# Reading a minibinder interface, mutation by mutation

The target is a regulatory protein from Streptomycetaceae, possibly a single domain of it: MAKPFARVDVSESLFMIATLPVPKVKNQETGEVATDRATGAAMYIVNLLETSGGQAQVLKITVAEPGLPEGLAPGMTVRPVKLIASPWANVFGDQVNSGLSYRAEGLELVK

The starting design is a helical minibinder of 75 residues: SRREIREAIRRLARAMEQLPDNDSEEARQIRRRFEITMDELRKKLEEGNEEDYEEMEILIQALEGMIKRYKELQN

A model of the two together, with the target as the first chain:
């Protein structure tokens, strides 16, 4: 059964690197890094600042290493390629916590 | 902490105000993003939701990156 997802329209947004990419940790005790199931590439977490319509928000996205251009630094403008949002929900006590997780095929530097 | 974020806001605002004017389009865009992002950070701090503290720290890092990028444009 395929996992649900939505393609995210980024045409009216600007994105900026907020934090440097870090390896996505799969197991905190071992330090095991998450990898792309199809390629084996290491997966990274990147925080982007998205601005649109005079508002800003942080978008935490997962990107495999081949999708990351070299030389990324905070403050650089990027465009996420094929940004996908996937819903999640967890039961915690008597509360349901839910949100979206984001993944992109890559980031492109914008000149 | 709330106090640390408030101090960071003050520090960041002062740092951007002390930087020289730059007429380049990239510099103007950085100042605009800085203003929008500072407004969002102040709004979240005023609301005081504890679930927002991680996001506020990331917003602070984004603002620091904008200052660094702006300084790089001065040469």
């Amino acid at each position: 059964m395929a996992k649900p997802f939505a393609r995210v329209d980024v045409s009216e947004s600007l994105f900026m690197i907020a934090t440097l990419p870090v390896p996505k940790v799969k197991n905190q005790e071992t330090g095991e890094v998450a990898t792309d199931r199809a390629t084996g590439a290491a997966m990274y977490i990147v925080n982007l600042l998205e601005t649109s319509g005079g508002q800003a928000q942080v978008l935490k996205i997962t990107v495999a290493e081949p999708g990351l251009p070299e030389g990324l630094a905070p403050g650089m403008t990027v465009r996420p390629v094929k940004l996908i949002a996937s819903p999640w929900a967890n039961v915690f006590g008597d509360q349901v916590n839910s949100g979206l997780s984001y993944r992109a095929e890559g980031l492109e530097l914008v000149k | 902490s709330r106090r640390e974020i408030r101090e960071a806001i003050r520090r960041l605002a002062r740092a951007m105000e002390q930087l020289p004017d730059n007429d380049s389009e990239e510099a103007r865009q950085i100042r605009r993003r800085f203003e929008i992002t500072m407004d969002e950070l102040r709004k979240k701090l005023e609301e005081g939701n504890e679930e927002d503290y991680e996001e506020m720290e990331i917003l602070i890092q984004a603002l620091e990156g904008m200052i660094k990028r702006y300084k790089e444009l001065q040469n």

The site spans target strand residues L14, M16, N47, L49, T51, Q55 to V58 and K60, with loop residues A18, T19, G54 and P74 to T77. The binder meets it with helices 2 and 3. Nothing here has been tested at the bench, so all structures and effects on binding are computed predictions.

Each trial mutates the reference, meaning the best design so far, and is judged against it.

## Trial 1: L59Q

What happens when binder L59, in helix 3, becomes glutamine?

Result: The mutation is expected to hurt badly and is dropped. Both side chains rest against target V58, but glutamine brings a polar amide to a hydrocarbon surface. It probably gives up contact with water and gains little in return.

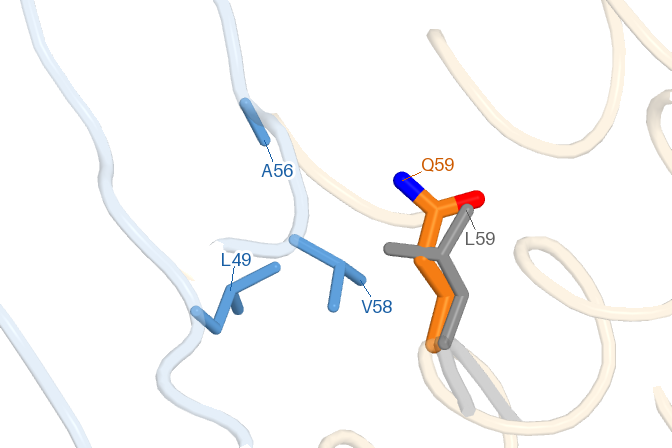
L59Q beside target L49, A56 and V58, with the old side chain gray, the new one orange and target residues blue. In every panel, a dashed line is a polar contact in that particular model; the text follows the consensus of the predictions, so the two can differ.

## Trial 2: R33K + Q61E

How does the binder fare with lysine at 33 in helix 2 and glutamate at 61 in helix 3?

Result: Together they are expected to hurt a great deal, and neither is kept. Binder K33 retains arginine's hydrogen bond to target T77 and also meets L14. Binder E61 lies against target T19, as glutamine did. The new negative charge could be costly there, but the contacts do not explain the loss.

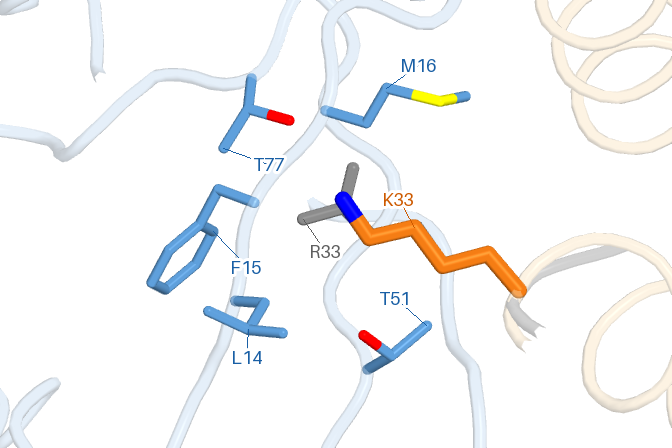
R33K with target L14, M16, T51 and T77.

## Trial 3: I58M

What does methionine do in place of binder I58, in helix 3?

Result: It is expected to hurt severely, so isoleucine stays. Isoleucine sits against target N47 and V58, whereas methionine keeps V58 and trades N47 for K60. Both are hydrophobic, which suggests that shape matters: a compact, branched side chain may fill this spot better than a long, flexible one.

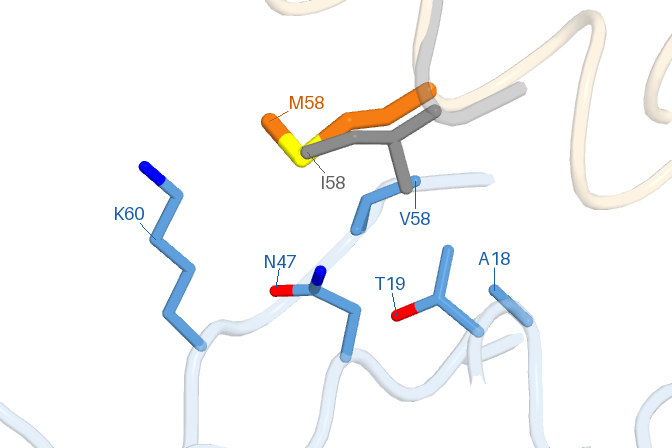
I58M among target T19, N47, V58 and K60.

## Trial 4: E55L + M66Q

What follows when helix 3 takes leucine at 55 and glutamine at 66?

Result: This pair is expected to hurt and is set aside. Binder L55 still touches target V58 but cannot make glutamate's hydrogen bond to its backbone. Binder Q66 stays against target M16, putting an amide where two methionines met. Binder A62 also loses target L49. Either mutation could be responsible.

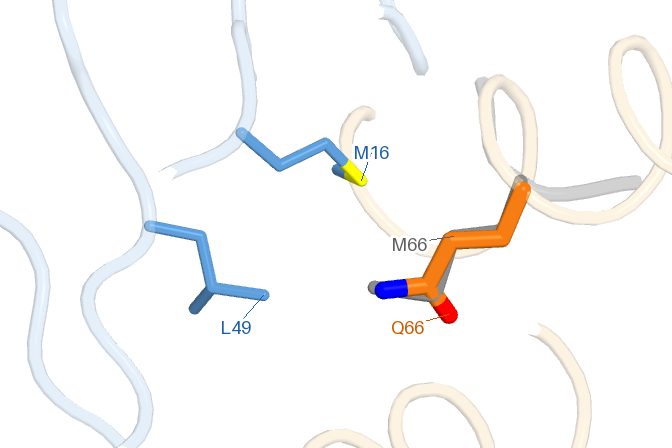
M66Q near target M16 and L49.

## Trial 5: E55K + L59F

How do lysine at 55 and phenylalanine at 59 work together in helix 3?

Result: The combination is expected to hurt, leaving the reference unchanged. Binder F59 extends leucine's contact with target V58 across L49, A56 and Q57. Binder K55, however, only grazes target V58, and the backbone hydrogen bond is gone. Broader contact at one position does not guarantee a better design.

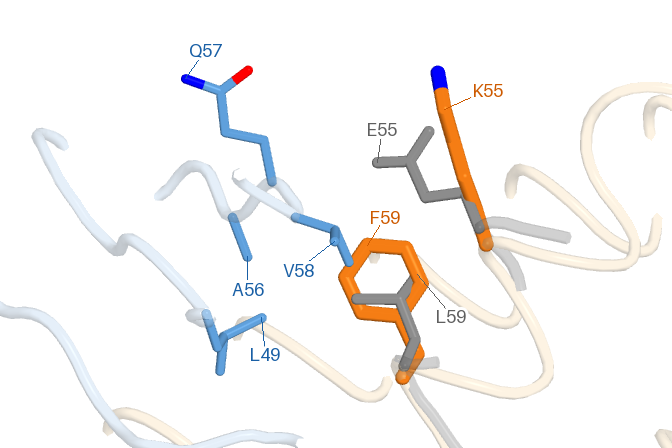
L59F and E55K facing target L49, A56, Q57 and V58.

## Trial 6: E54D + G65K

What if binder E54 shortens to aspartate while G65 becomes lysine, both in helix 3?

Result: These mutations are expected to hurt and are not adopted. Binder D54 loses the salt bridge to target K60. Binder K65 presses against target P74, where glycine only skimmed P74 and G75. Meanwhile binder Q61 loses target T19, and binder A62 loses target A18 and L49. The added bulk at 65 may shift the helix, though the pair cannot establish that.

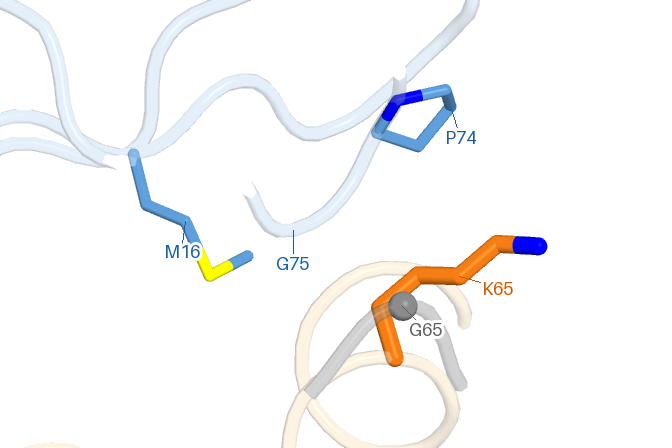
G65K near target M16, P74 and G75.

## Trial 7: E54L

What is the effect of leucine at binder position 54, with nothing else changed?

Result: It is expected to make little difference, and E54 remains. The salt bridge to target K60 disappears, and leucine finds no lasting partner. That bridge therefore seems to contribute little, as is common when water competes for both charges. This shifts suspicion in the previous trial toward G65K.

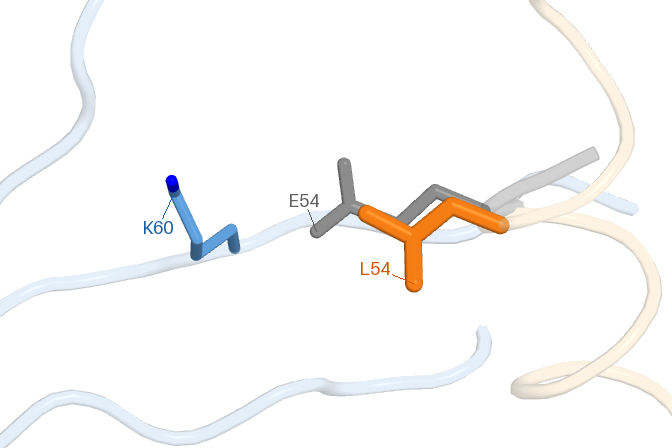
E54L and target K60.

## Trial 8: I36Q + G65Y

How does the design respond to glutamine at 36 in helix 2 and tyrosine at 65 in helix 3?

Result: The two are expected to hurt greatly and are discarded. Binder I36 covers target G54, Q55 and A56, while glutamine keeps only G54. Binder Y65 leans on target P74. As with lysine there, binder Q61 and A62 lose target T19 and A18 respectively, although binder I58 now reaches T19. Lost hydrophobic cover and crowding at 65 are both plausible causes.

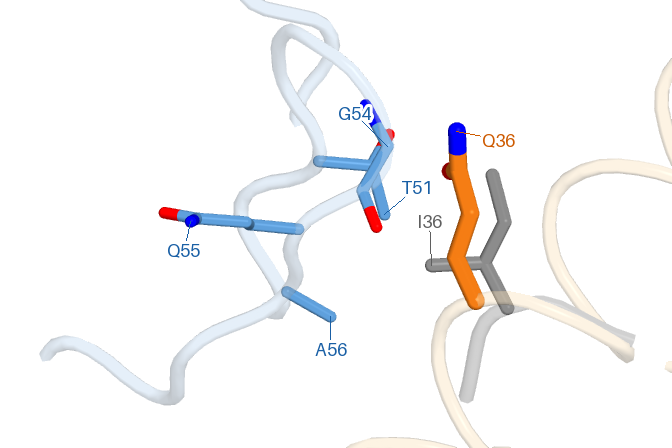
I36Q beside target T51, G54, Q55 and A56.

## Trial 9: Q29R + E40D

What comes of arginine at 29 and aspartate at 40, both in helix 2?

Result: This change is expected to hurt heavily, so the reference stands. Binder position 29 exchanges a faint contact with target L14 for an equally faint one with K111. The shorter binder D40 hardly reaches target A56, which glutamate rested on, and binder A62 loses target L49. These modest shifts do not clearly account for so large an effect.

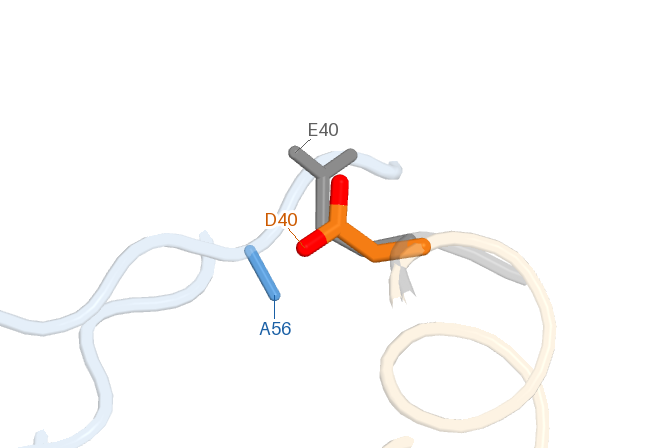
E40D next to target A56.

## Trial 10: L59M

What happens with methionine in place of binder L59?

Result: L59M is expected to help, and this design becomes the reference. Leucine's firm contact with target V58 gives way to light contact across L49, A56, Q57 and V58, while binder I36 loses target A56. The contacts alone do not explain the gain. Methionine may adapt well to this patch while preserving the nonpolar character that glutamine lacks.

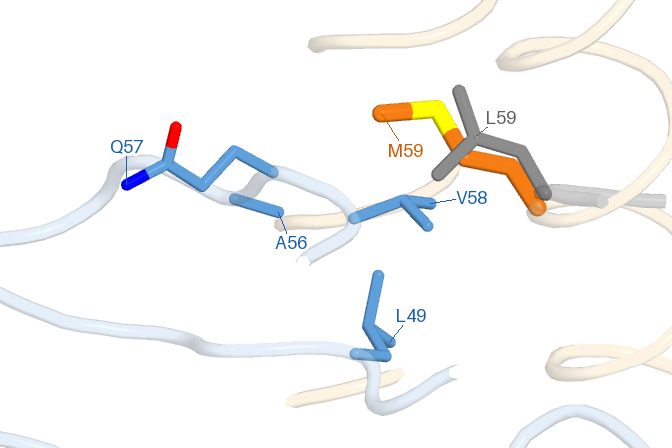
L59M with target L49, A56, Q57 and V58.

## Trial 11: E55L

With M59 in place, how does leucine at binder position 55 fare by itself?

Result: It is expected to hurt, and glutamate is retained. Leucine touches target V58 without the backbone hydrogen bond, while binder I36 regains target A56. A wholly nonpolar side chain may be a poor neighbor for that exposed backbone. E55L could thus account for some or all of the loss in trial 4.

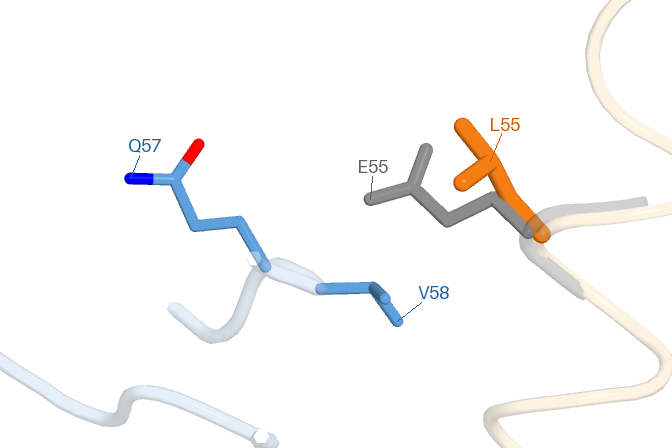
E55L alongside target Q57 and V58.

## Trial 12: Q18A + R33V

What do alanine at 18 in helix 1 and valine at 33 in helix 2 do together?

Result: The pair is expected to help, and both mutations join M59 in the reference. Binder position 18 has no persistent target contact before or after. Binder R33 lay against target L14 and T77, hydrogen bonding to the latter. Valine instead meets target M16, a good nonpolar match, and binder Q29 takes over both the L14 contact and the T77 hydrogen bond.

This division of labor may explain the gain. Alanine could also stabilize helix 1, however, and neither mutation is tried alone.

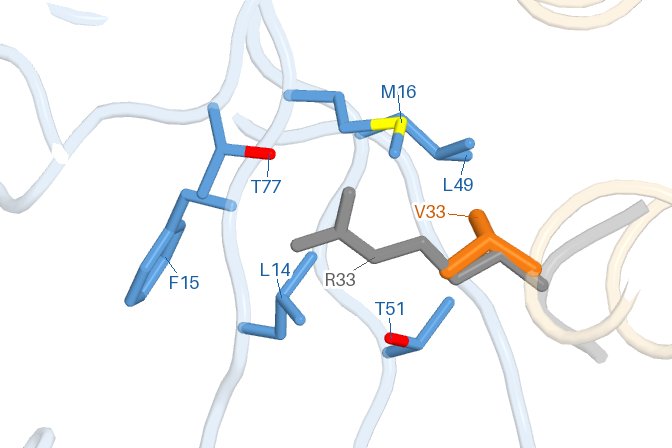
R33V among target L14, M16, L49 and T77.

## Trial 13: E40A

What changes when binder E40, in helix 2, is trimmed to alanine?

Result: The mutation is expected neither to help nor to hurt appreciably, and it is not carried forward. Alanine only brushes target A56, so glutamate's fuller contact appears dispensable. Weakening that contact is therefore unlikely to be the whole explanation for trial 9.

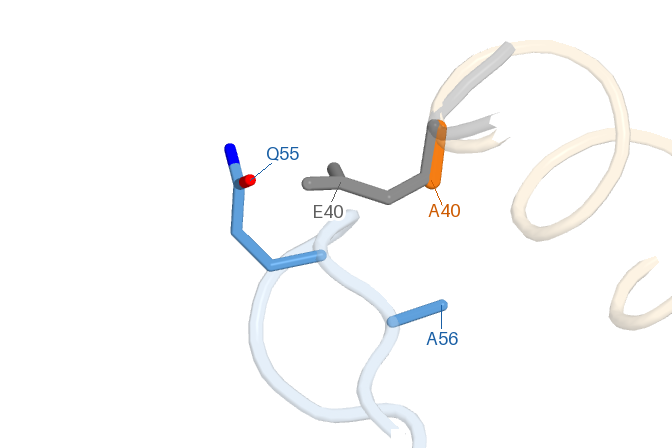
E40A near target Q55 and A56.

## Trial 14: I30L + M66I

How does the interface take leucine at 30 in helix 2 and isoleucine at 66 in helix 3?

Result: Predicted binding is about the same, so the reference holds. Binder L30 settles against target M16, which isoleucine scarcely touched. Binder I66 keeps methionine's contact with that same residue, and binder R69 gains target G75. The surroundings of target M16 seem to accept more than one hydrophobic arrangement.

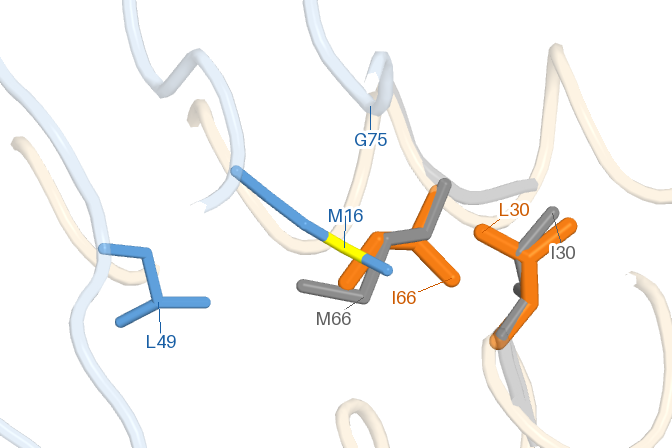
M66I and I30L with target M16, L49 and G75.

## Trial 15: I58L

What about leucine in place of binder I58?

Result: Little change is expected, and I58 stays. Leucine preserves the contacts with target N47 and V58. Set beside the methionine trial, this supports the inference that the position suits a branched hydrophobic side chain able to touch both.

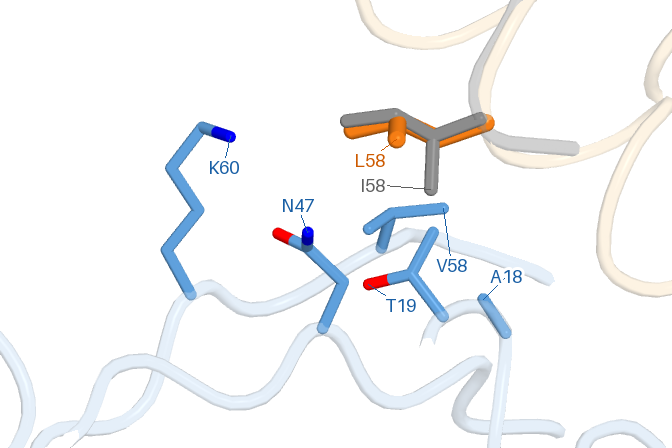
I58L among target T19, N47, V58 and K60.

## Trial 16: M59F

How does phenylalanine compare with methionine at binder position 59?

Result: The two are expected to perform about equally, and M59 is kept. In the current reference, methionine rests mainly on target Q57. The ring covers target L49, A56, Q57 and V58, while binder E54 loses its salt bridge to target K60. Phenylalanine's acceptance here hints that E55K was the trouble in trial 5, though the surrounding sequence differs.

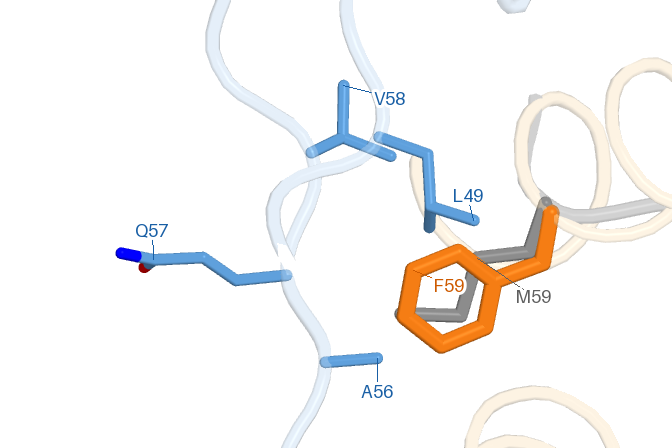
M59F facing target L49, A56, Q57 and V58.

## Trial 17: E55R

What if binder E55 reverses its charge and becomes arginine?

Result: The expected effect is roughly neutral, leaving E55 in place. Arginine makes only glancing contact with target V58 and loses the backbone hydrogen bond. Binder I36 regains target A56, and binder M59 moves from target Q57 to V58. The hydrogen bond is apparently not essential. Arginine's polar tip may suit this spot better than leucine does, though polarity alone would not explain trial 5.

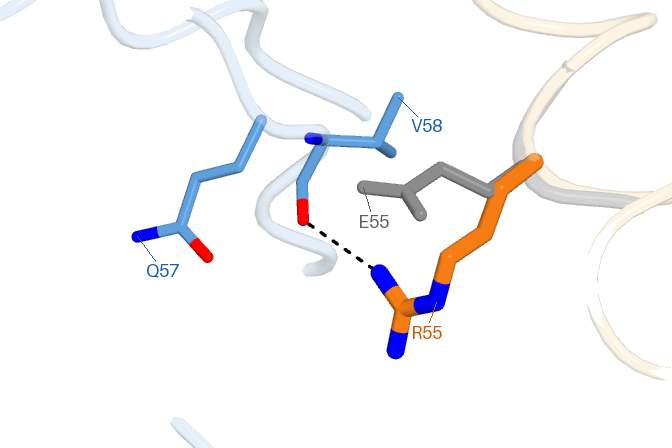
E55R alongside target Q57 and V58.

## Trial 18: E54D + R69E

What happens with aspartate at 54 and glutamate at 69 in helix 3?

Result: No real change is expected, and neither mutation is adopted. Binder D54 again lacks the salt bridge to target K60, and position 69 moves from target M76 to G75. Binder M59 gains target V58, while binder Q29 loses its hydrogen bond to target T77. Unless the effects cancel, neither polar link seems crucial.

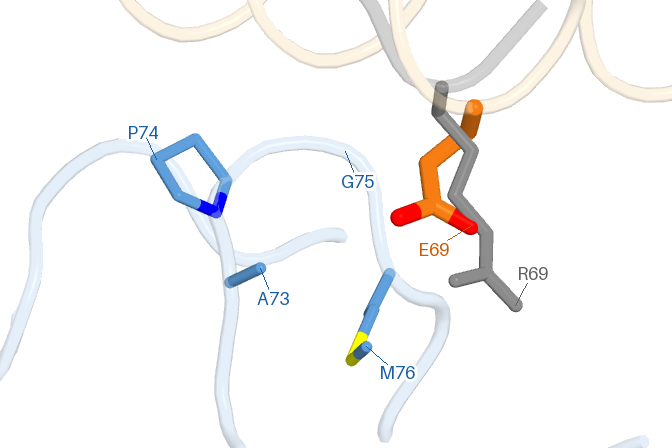
R69E beside target P74, G75 and M76.

## The final design: Q18A + R33V + L59M

The best design overall comes from trial 12. It is predicted to bind far better than the start, with a confidently modelled interface.

Its sequence is: SRREIREAIRRLARAMEALPDNDSEEARQIRRVFEITMDELRKKLEEGNEEDYEEMEIMIQALEGMIKRYKELQN

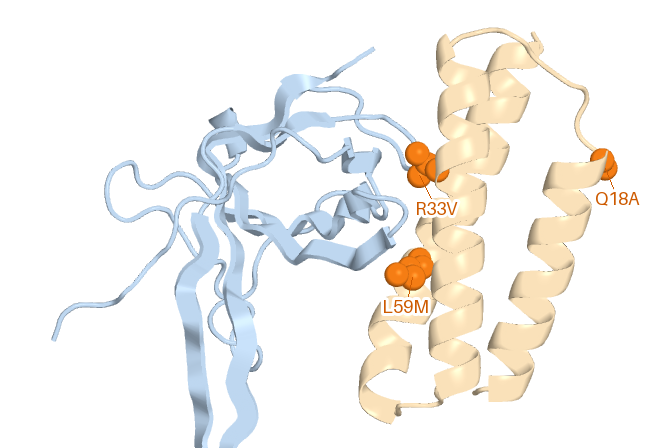
The whole final complex, with the target pale blue, the binder pale orange and the side chains that differ from the start as orange spheres.

## What this target wants

The predictions favor hydrophobic side chains of suitable shape across the target's strands. Binder position 58 suits isoleucine or leucine against target N47 and V58. Position 59 suits methionine or phenylalanine near target Q57 and V58. Around target M16, the favored design places V33 and M66, with Q29 reaching target L14 and T77, although valine's benefit is seen only together with Q18A.

Binder I36 covers target G54 and Q55, and binder T37 and A62 meet target L49. Binder Q61 and A62 also lie against the target's T19 and A18. None of these positions is varied alone, so their exact needs remain uncertain.

At binder position 55, the predictions favor glutamate or arginine over leucine. They are largely indifferent to the salt bridge from binder E54 and to trimming binder E40 to alanine.

The clearest things to avoid are glutamine at 59 and methionine at 58. Bulky residues at 65, glutamine at 36, and the combinations R33K + Q61E and Q29R + E40D also warrant caution, though the evidence against each comes only from paired mutations.